# Fitting an antibody around a tryptophan of thioredoxin

An exposed tryptophan, just ahead of the catalytic cysteines, is the landmark of this site on bacterial thioredoxin. The binder is an antibody Fv, and every effect on binding is judged from computed structures of the complex and their ranking, without any measurement.

Target sequence: MAIQIVDDAGFRSKVLDSSQLVLVDFYADWCGPCKMMAPVLEKVADQFAGKVRFLKLNTDDSPQTAQDYQVRGIPTLLLFQAGQPIERKVGFINEAELTELIEKHVNPKG

Starting design: VH: EVQLVESGGGLVQPGGSLRLSCAASGFTSTNYHTHWVRQAPGKGLEWVASIHTDTDYTSYADSVKGRFTISADTSKNTAYLQMNSLRAEDTAVYYCARTGDRLIGGVIYFDDRYYWGQGTLVTVSS VL: DIQMTQSPSSLSASVGDRVTITCRASQSIYSDLAWYQQKPGKAPKLLIYSATTLESGVPSRFSGSRSGTDFTLTISSLQPEDFATYYCQQRPGRRYLTFGQGTKVEIK

Here is the predicted structure of the unmutated complex.
């Protein structure tokens, strides 16, 4: 599943106003580590299809959102719930780590 | 201590070519952007071209597209600007500028400061 | 394209004056803006980065501020060595740079 891009203009409607959990990958096109992480994100996105929305944000094209969330290094993952960031991971994450990070919030008791 | 040194400027006829170099020292990372910025006599600063030296990602101002090529050799900590089909309006002092971004543990950490060289003069005149 | 509109293009001032220079970005708000001082025959010298952070060794009479897309460089009490041209510079991401047109500060 290809991960869709969100930008500064769409961030509120696609991320903050979402009723789903939203994982946002902050990246840049020139970022080698970001490219290495992309296949991990695509695989985990397939695993959580329908439960978690996966988006990516280019920090070069959308500097306002990157600054608002104090993204000072890339790659950075933010997990949003009800308009608030509830998880933050800076740097490479493997499939098992990402799955565990997400499962803490997908497994509802209500 | 960080240092950038430009070289390769000189006098050239219209239609000629020059290659500028920007040698860097004192940086601890090969993961950075290098920019060329020029200033025509009595004029302001004009961005020309950029390269990310690790991935060779490049960008050019419209005024130089197709004539100038930016490149880098990370083994020499040096960026280059190949200038072809030079015109009188390319006459300027050419500066290189560079971010201090750092690659640590698979993370590229941003540095908002720019470091500048002293400039090299290019004169395009018959 | 993001445009930086710097004003005024020149000003005349006396030693001791308060000097204010503005840059306006054509688009949305960010703090990734720098101010430079340039004297004739010299490379630009960084004064302020991240809109408000003073570079090491720069006198405290220089300050930067931001209000929305408007950015301001202030010299609280102009000194003889401050007569120069000032530029704002923005980097829309890390791929390219944009500069204001410059403000020449001249002695009155």
């Amino acid at each position: 599943m290809a991960i869709q891009i969100v930008d500064d203009a769409g961030f509120r409607s696609k991320v903050l106003d979402s009723s789903q959990l939203v994982l946002v990958d902050f990246y840049a096109d020139w970022c080698g580590p970001c490219k290495m992480m992309a296949p991990v994100l695509e695989k985990v996105a397939d695993q959580f299809a329908g439960k978690v929305r996966f988006l990516k944000l280019n920090t070069d094209d959308s500097p306002q959102t990157a600054q608002d969330y104090q993204v000072r290094g890339i790659p950075t993952l933010l997990l949003f719930q009800a308009g608030q960031p509830i998880e933050r991971k800076v740097g490479f994450i493997n499939e098992a780590e990402l799955t565990e990070l997400i499962e803490k919030h997908v497994n509802p008791k209500g | 201590e960080v240092q950038l040194v430009e070289s390769g400027g000189g006098l050239v006829q219209p239609g000629g070519s020059l290659r500028l170099s920007c040698a860097a020292s004192g940086f601890t990372s090969t993961n950075y952007h290098t920019h060329w910025v020029r200033q025509a006599p009595g004029k302001g600063l004009e961005w020309v071209a950029s390269i990310h030296t690790d991935t060779d990602y490049t960008s050019y101002a419209d005024s130089v597209k197709g004539r100038f090529t930016i490149s880098a050799d990370t083994s020499k900590n040096t960026a280059y600007l190949q200038m072809n089909s030079l015109r009188a309006e390319d006459t300027a002092v050419y500066y290189c500028a560079r971010t201090g971004d750092r690659l640590i543990g698979g993370v590229i950490y941003f540095d908002d400061r720019y470091y500048w060289g002293q400039g090299t003069l290019v004169t395009v005149s018959s | 394209d993001i445009q930086m509109t710097q004003s005024p293009s020149s000003l005349s001032a006396s030693v001791g004056d308060r000097v204010t220079i503005t840059c306006r970005a054509s688009q949305s708000i960010y703090s990734d803006l720098a101010w430079y001082q340039q004297k004739p025959g010299k490379a630009p010298k960084l004064l302020i980065y991240s809109a408000t952070t003073l570079e090491s060794g720069v006198p405290s009479r220089f300050s930067g501020s931001r209000s929305g897309t408007d950015f301001t460089l202030t010299i609280s009490s102009l000194q003889p060595e401050d007569f120069a041209t000032y530029y704002c510079q923005q980097r829309p991401g890390r791929r390219y740079l944009t500069f204001g047109q410059g403000t020449k500060v001249e002695i009155k």

Numbering runs sequentially along each chain, not by an antibody convention. Binder residues are marked heavy-chain or light-chain, and unmarked residues are the target's. The tryptophan is Trp30. Each variant is built on the running best, initially the starting design, and compared with it.

## 1. Heavy-chain Thr55→Ile and Ile108→Leu

What do these mutations do around Trp30? Heavy-chain Thr55, in CDR-H2, packs against it and hydrogen-bonds to its backbone. Heavy-chain Ile108, in CDR-H3, touches Trp30, Cys31 and Pro33 and forms a backbone hydrogen bond with Ile74.

The variant ranks about level, so the starting design stays. The new isoleucine makes no steady contact, while the leucine keeps everything except Pro33, which heavy-chain Leu103 picks up, perhaps compensating.

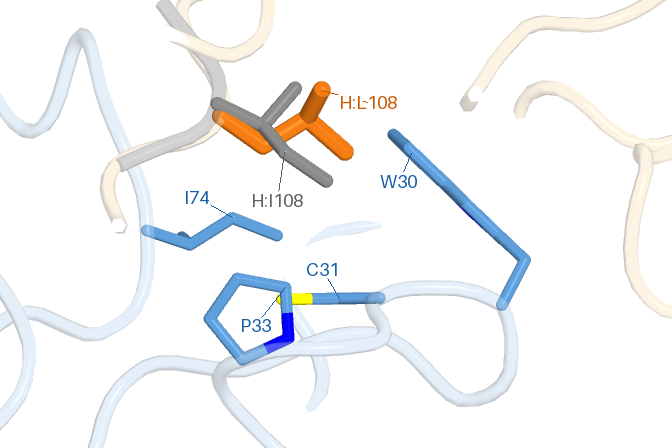
Heavy-chain Ile108→Leu near Trp30, Cys31 and Pro33, with the old side chain gray, the new one orange and target residues blue. Dashes in these pictures mark polar contacts in a single prediction; a bond that most other predictions lack is treated as absent in the text.

## 2. Heavy-chain Thr55→Ile and light-chain Ser28→Ala

How does the design fare without these hydroxyls? The threonine bonds to Trp30's backbone, and the CDR-L1 serine only grazes Gln64.

Predicted affinity holds steady. This time the isoleucine rests against Trp30, and the alanine has no lasting contact. The threonine's hydrogen bond appears dispensable.

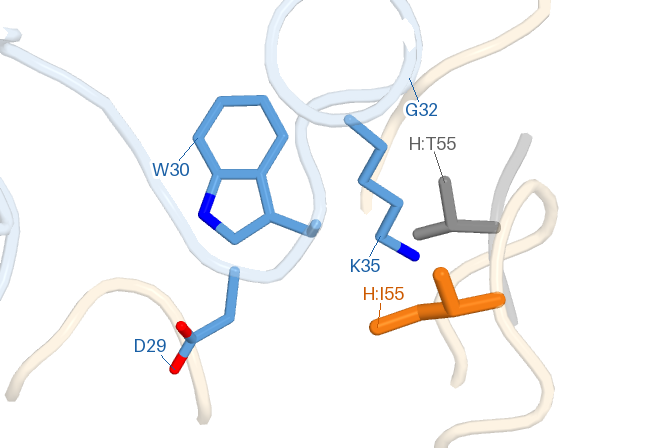
Heavy-chain Thr55→Ile beside Asp29 and Trp30.

## 3. Light-chain Tyr30→His

What does a smaller, more polar ring do in CDR-L1? The tyrosine lies against Pro63 and Gln67 on a target helix.

The predicted effect is neutral. Histidine packs against Gln64 and Gln67 and hydrogen-bonds to Gln67 and Asp68, possibly offsetting the lost Pro63 contact.

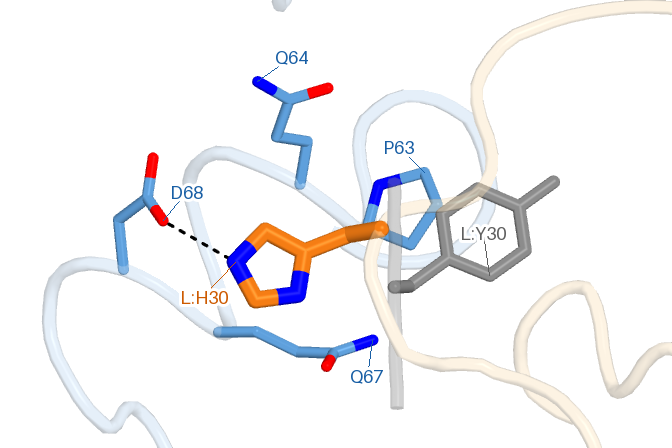
Light-chain Tyr30→His with Pro63, Gln64, Gln67 and Asp68.

## 4. Light-chain Arg94→Ala and Arg95→Tyr

What happens when both CDR-L3 arginines go? The first touches Trp30, and the second forms salt bridges with Asp60 and Asp61.

The result is a predicted loss. Alanine still touches Trp30, and its backbone bonds to Asp60. Tyrosine hydrogen-bonds to Asp29 and packs against Asp29, Trp30 and Asp60. Removing both positive charges beside this acidic patch may be the cost, though neither mutation can be blamed alone.

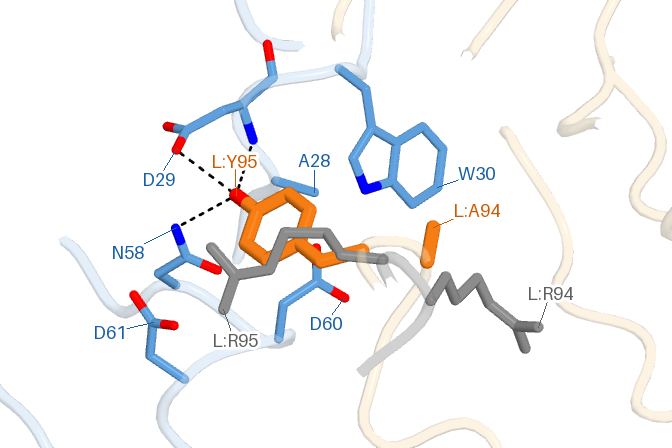
Light-chain Arg94→Ala and Arg95→Tyr near Trp30, Asp60 and Asp61.

## 5. Heavy-chain Ile108→Val

Does side-chain length matter here? The isoleucine reaches Trp30, Cys31 and Pro33.

The ranking hardly moves. Valine keeps only the Trp30 contact and the backbone bond to Ile74, suggesting that these are the position's main contribution.

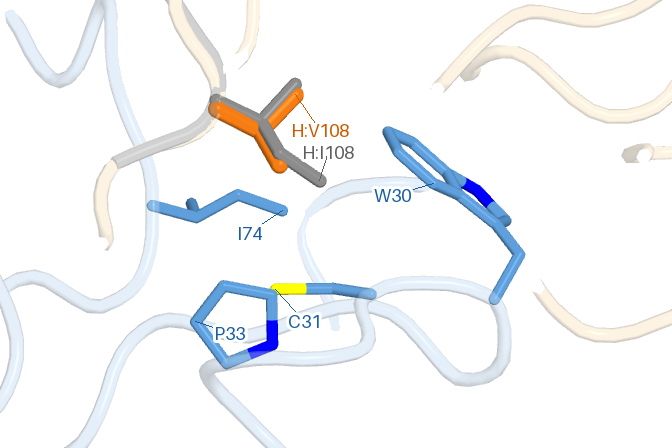
Heavy-chain Ile108→Val with Trp30, Cys31, Pro33 and Ile74.

## 6. Light-chain Arg95→Phe

What if just this arginine, the partner of Asp60 and Asp61, becomes aromatic?

By the model, the variant is about as likely to bind. Phenylalanine gives up the salt bridges and leans on Trp30. The new packing may compensate, or the remaining light-chain Arg94 may supply enough charge.

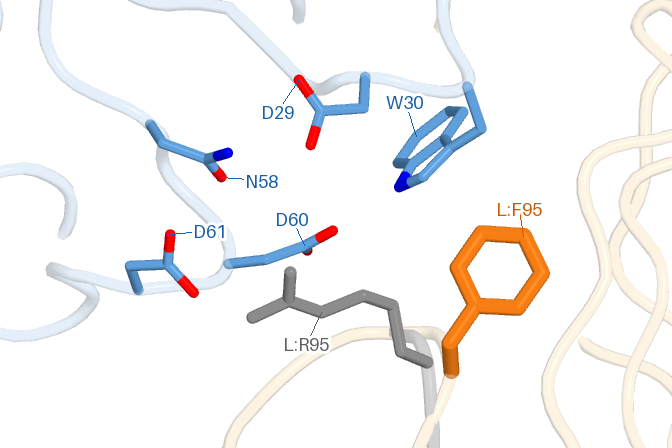
Light-chain Arg95→Phe near Trp30, Asp60 and Asp61.

## 7. Heavy-chain Tyr57→Phe

Does the hydroxyl count on this CDR-H2 tyrosine, which sits against Asp29 and Trp30?

There is no predicted gain or loss. Phenylalanine keeps both contacts, so the ring probably does the work.

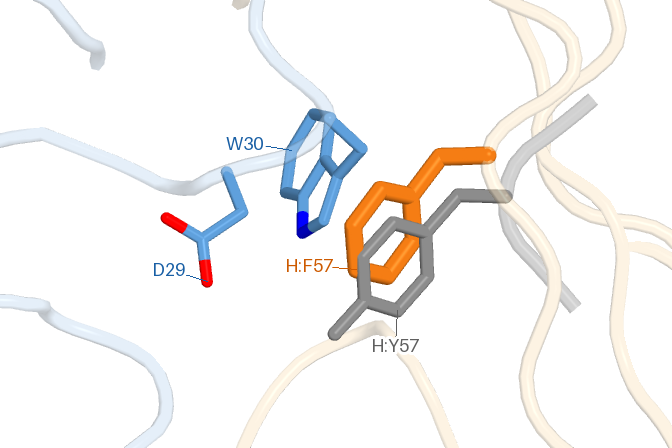
Heavy-chain Tyr57→Phe against Asp29 and Trp30.

## 8. Light-chain Ser28→Pro

What does a rigid residue do where serine merely brushes Gln64?

Predicted affinity is essentially unchanged. Proline makes the same faint contact, so this spot seems too peripheral to matter much.

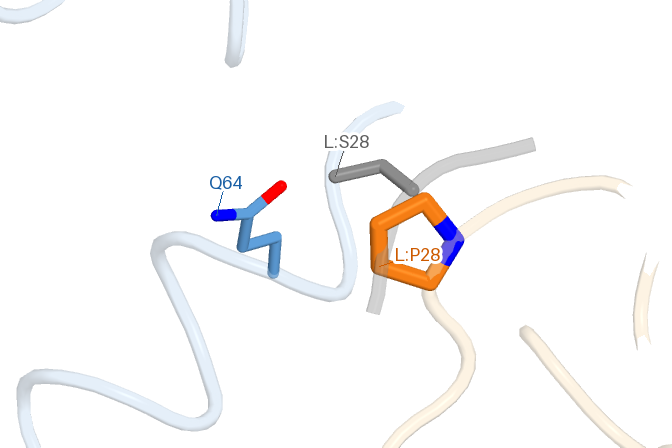
Light-chain Ser28→Pro near Gln64.

## 9. Heavy-chain Tyr57→Arg

How does a positive charge compare with the ring that covers Asp29 and Trp30?

The variant ranks lower. Arginine forms salt bridges with Asp29 and Asp61 but leaves Trp30. Light-chain Arg94 also loses Trp30, and light-chain Arg95 its salt bridge with Asp60. The new charge pairs apparently do not repay the lost packing and the disturbed neighbors.

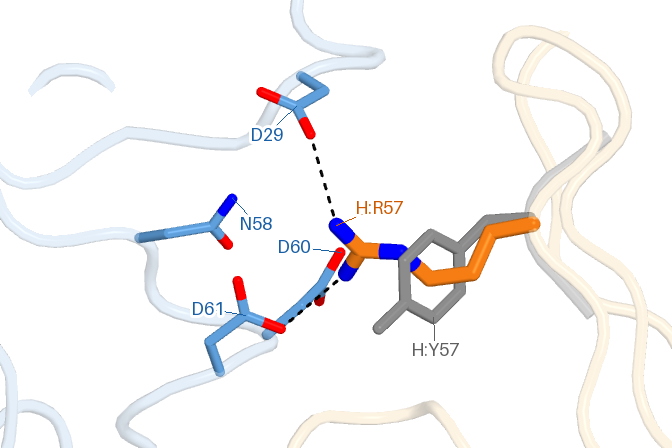
Heavy-chain Tyr57→Arg near Asp29, Asp60 and Asp61, with the old binder overlaid on the new pose.

## 10. Heavy-chain Gly106→Ile and light-chain Ser31→Gly

What comes of filling one glycine position and creating another? The CDR-H3 glycine skims Pro33, Ile74, Pro75, Gly91 and Phe92, while the CDR-L1 serine's backbone bonds to Gln67.

Predicted affinity decreases. Isoleucine presses against Gly91 and Phe92, and the new glycine scarcely reaches Gln67. Crowding in CDR-H3 or added flexibility in CDR-L1 could be responsible, and this variant cannot separate them.

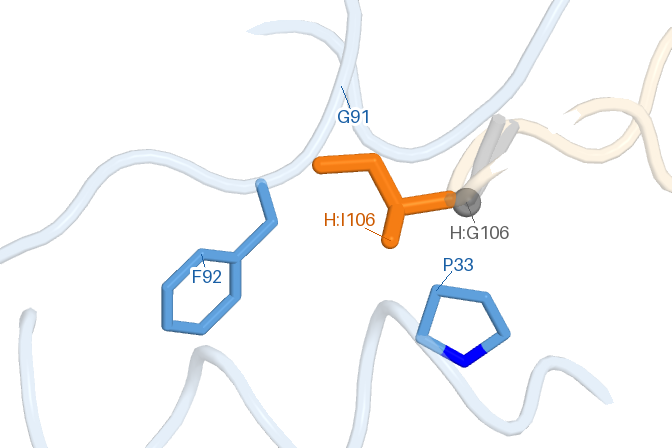
Heavy-chain Gly106→Ile with Pro33, Gly91 and Phe92.

## 11. Light-chain Asp32→Phe

What does a large ring do in place of a CDR-L1 aspartate with no steady target contact?

The design ranks much as before. Phenylalanine reaches Gln67, but a polar side chain probably offers it little hydrophobic surface to bury.

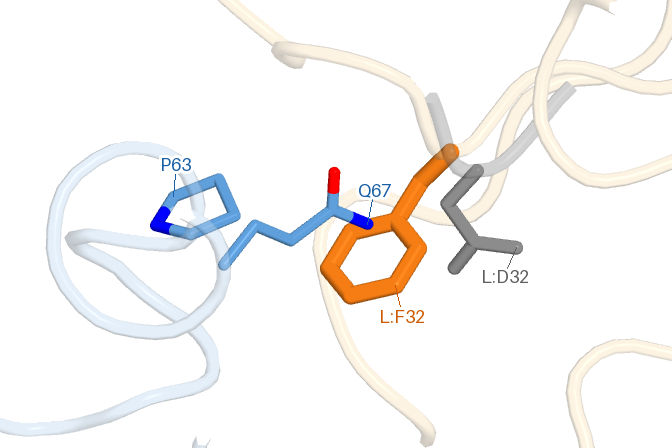
Light-chain Asp32→Phe near Pro63 and Gln67.

## 12. Heavy-chain Gly106→Ser and Ile108→Asn

How does CDR-H3 respond to polar side chains? The glycine lies lightly over the Phe92 region, and the isoleucine meets Trp30, Cys31 and Pro33.

No clear predicted effect emerges. Serine packs against Phe92 and bonds to its backbone. Asparagine, like valine, retains the Trp30 contact and the Ile74 bond. That bond needs no particular side chain, which may explain the position's tolerance.

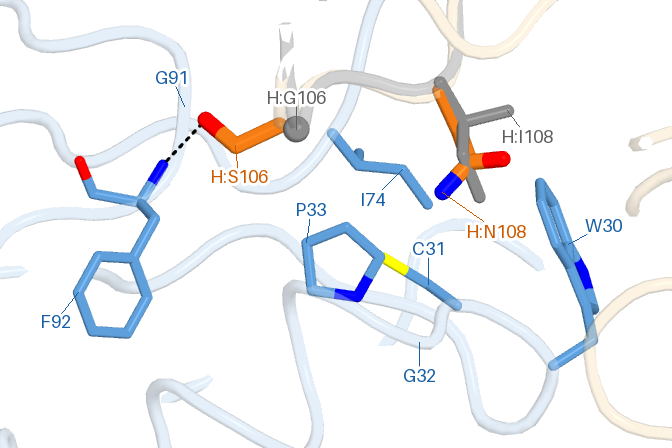
Heavy-chain Gly106→Ser and Ile108→Asn with Trp30, Ile74 and Phe92.

## 13. Light-chain Asp32→Glu

What changes when this aspartate, which falls short of the target, grows by one carbon?

The predicted outcome is a tie. Glutamate touches and hydrogen-bonds to Gln67, but such a bond may simply replace one with water.

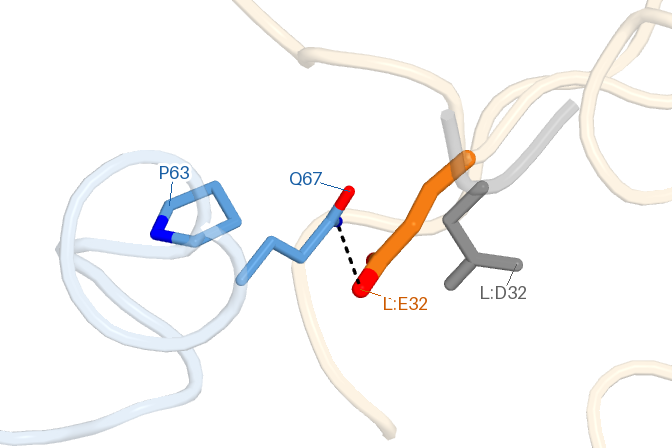
Light-chain Asp32→Glu near Pro63 and Gln67.

## 14. Heavy-chain Tyr57→Met

Must the side chain against Asp29 and Trp30 be aromatic?

The variant ranks alongside the running best. Methionine preserves both contacts. Given the phenylalanine and arginine results, uncharged packing seems to be what counts.

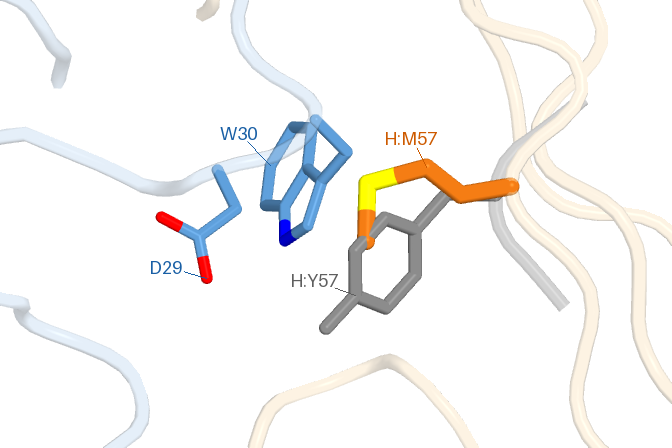
Heavy-chain Tyr57→Met against Asp29 and Trp30.

## 15. Light-chain Ser31→Pro

What does proline do to a position whose backbone bonds to Gln67?

Predicted affinity stays about the same. The bond gives way to packing against Gln67, apparently an even trade. The starting design is still the running best.

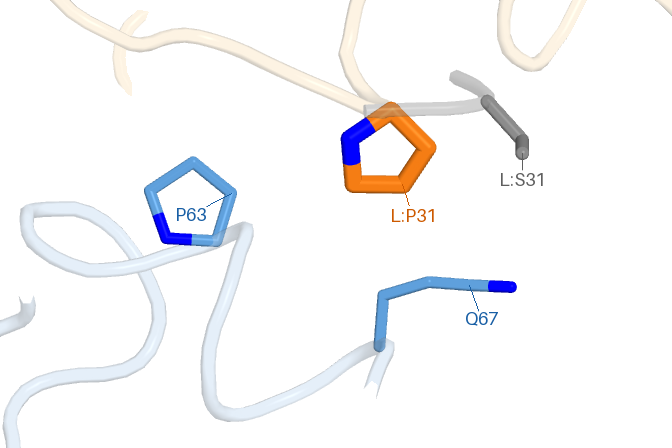
Light-chain Ser31→Pro near Pro63 and Gln67.

## 16. Heavy-chain His33→Phe

How does a nonpolar ring compare with the CDR-H1 histidine that rests on Trp30?

This is a predicted gain, and the variant becomes the running best. Phenylalanine touches the same residue, so new partners do not explain it. Its larger, more hydrophobic face probably suits the indole ring better.

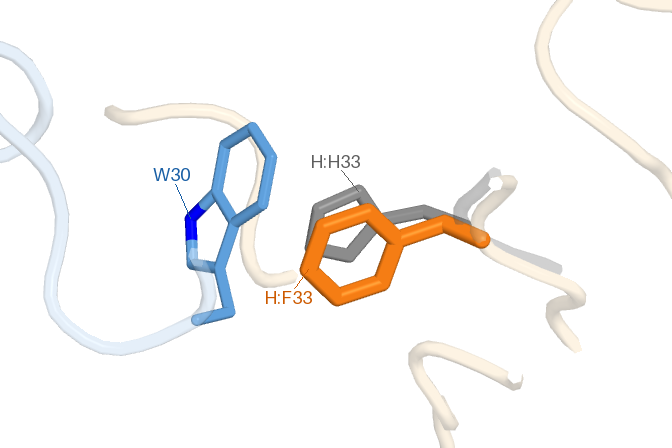
Heavy-chain His33→Phe against Trp30.

## 17. Light-chain Pro92→Ala and Gly93→Ser

With heavy-chain Phe33 in place, what follows from changing two CDR-L3 residues that only graze Asp60?

The variant ranks higher and takes over as the running best. Alanine packs against Pro63 and serine against Asp60. Light-chain Asp32 gains a hydrogen bond to Gln67, while light-chain Tyr30 leaves Pro63. Replacing proline and glycine may let the loop settle closer, but the credit belongs to the pair.

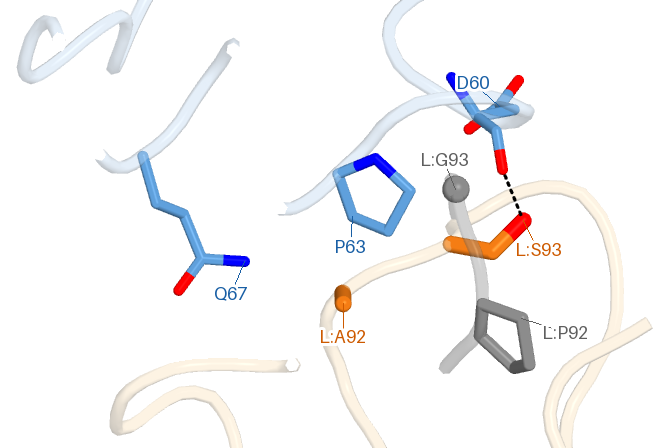
Light-chain Pro92→Ala and Gly93→Ser near Asp60, Pro63 and Gln67, with the old binder overlaid on the new pose.

## What does this target want from a binder?

The best design overall carries heavy-chain His33→Phe and light-chain Pro92→Ala and Gly93→Ser. It ranks above the start, and its interface is predicted with confidence.

Final design: VH: EVQLVESGGGLVQPGGSLRLSCAASGFTSTNYFTHWVRQAPGKGLEWVASIHTDTDYTSYADSVKGRFTISADTSKNTAYLQMNSLRAEDTAVYYCARTGDRLIGGVIYFDDRYYWGQGTLVTVSS VL: DIQMTQSPSSLSASVGDRVTITCRASQSIYSDLAWYQQKPGKAPKLLIYSATTLESGVPSRFSGSRSGTDFTLTISSLQPEDFATYYCQQRASRRYLTFGQGTKVEIK

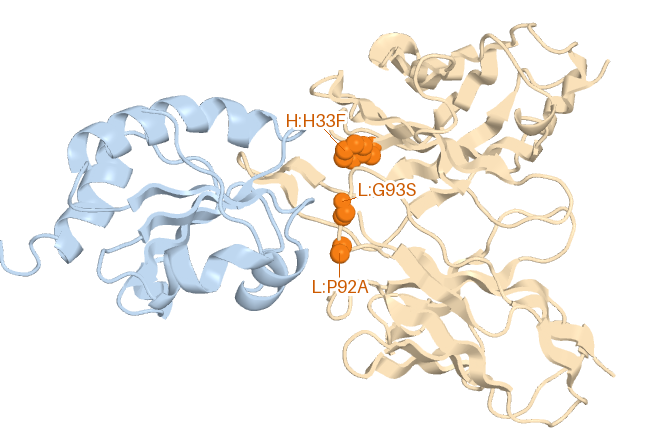
The whole final complex, with the target pale blue, the binder pale orange and the changed side chains as orange spheres.

The predictions favor surrounding Trp30 with uncharged packing: phenylalanine at heavy-chain 33, and tyrosine, phenylalanine or methionine at heavy-chain 57. Heavy-chain His52 and Thr55 add contacts there.

CDR-H3 appears to anchor through backbone bonds, from heavy-chain 108 to Ile74 and from heavy-chain Phe110 to Arg72. The former position accepts varied side chains, while the latter is never mutated.

Near Asp60 and Asp61, the model favors keeping at least one arginine at light-chain 94 and 95, with alanine and serine together at light-chain 92 and 93. Extra contacts from CDR-L1 to Gln67 bring no predicted gain by themselves.

The predictions argue against arginine at heavy-chain 57, against the paired replacement of the CDR-L3 arginines, and against combining isoleucine at heavy-chain 106 with glycine at light-chain 31.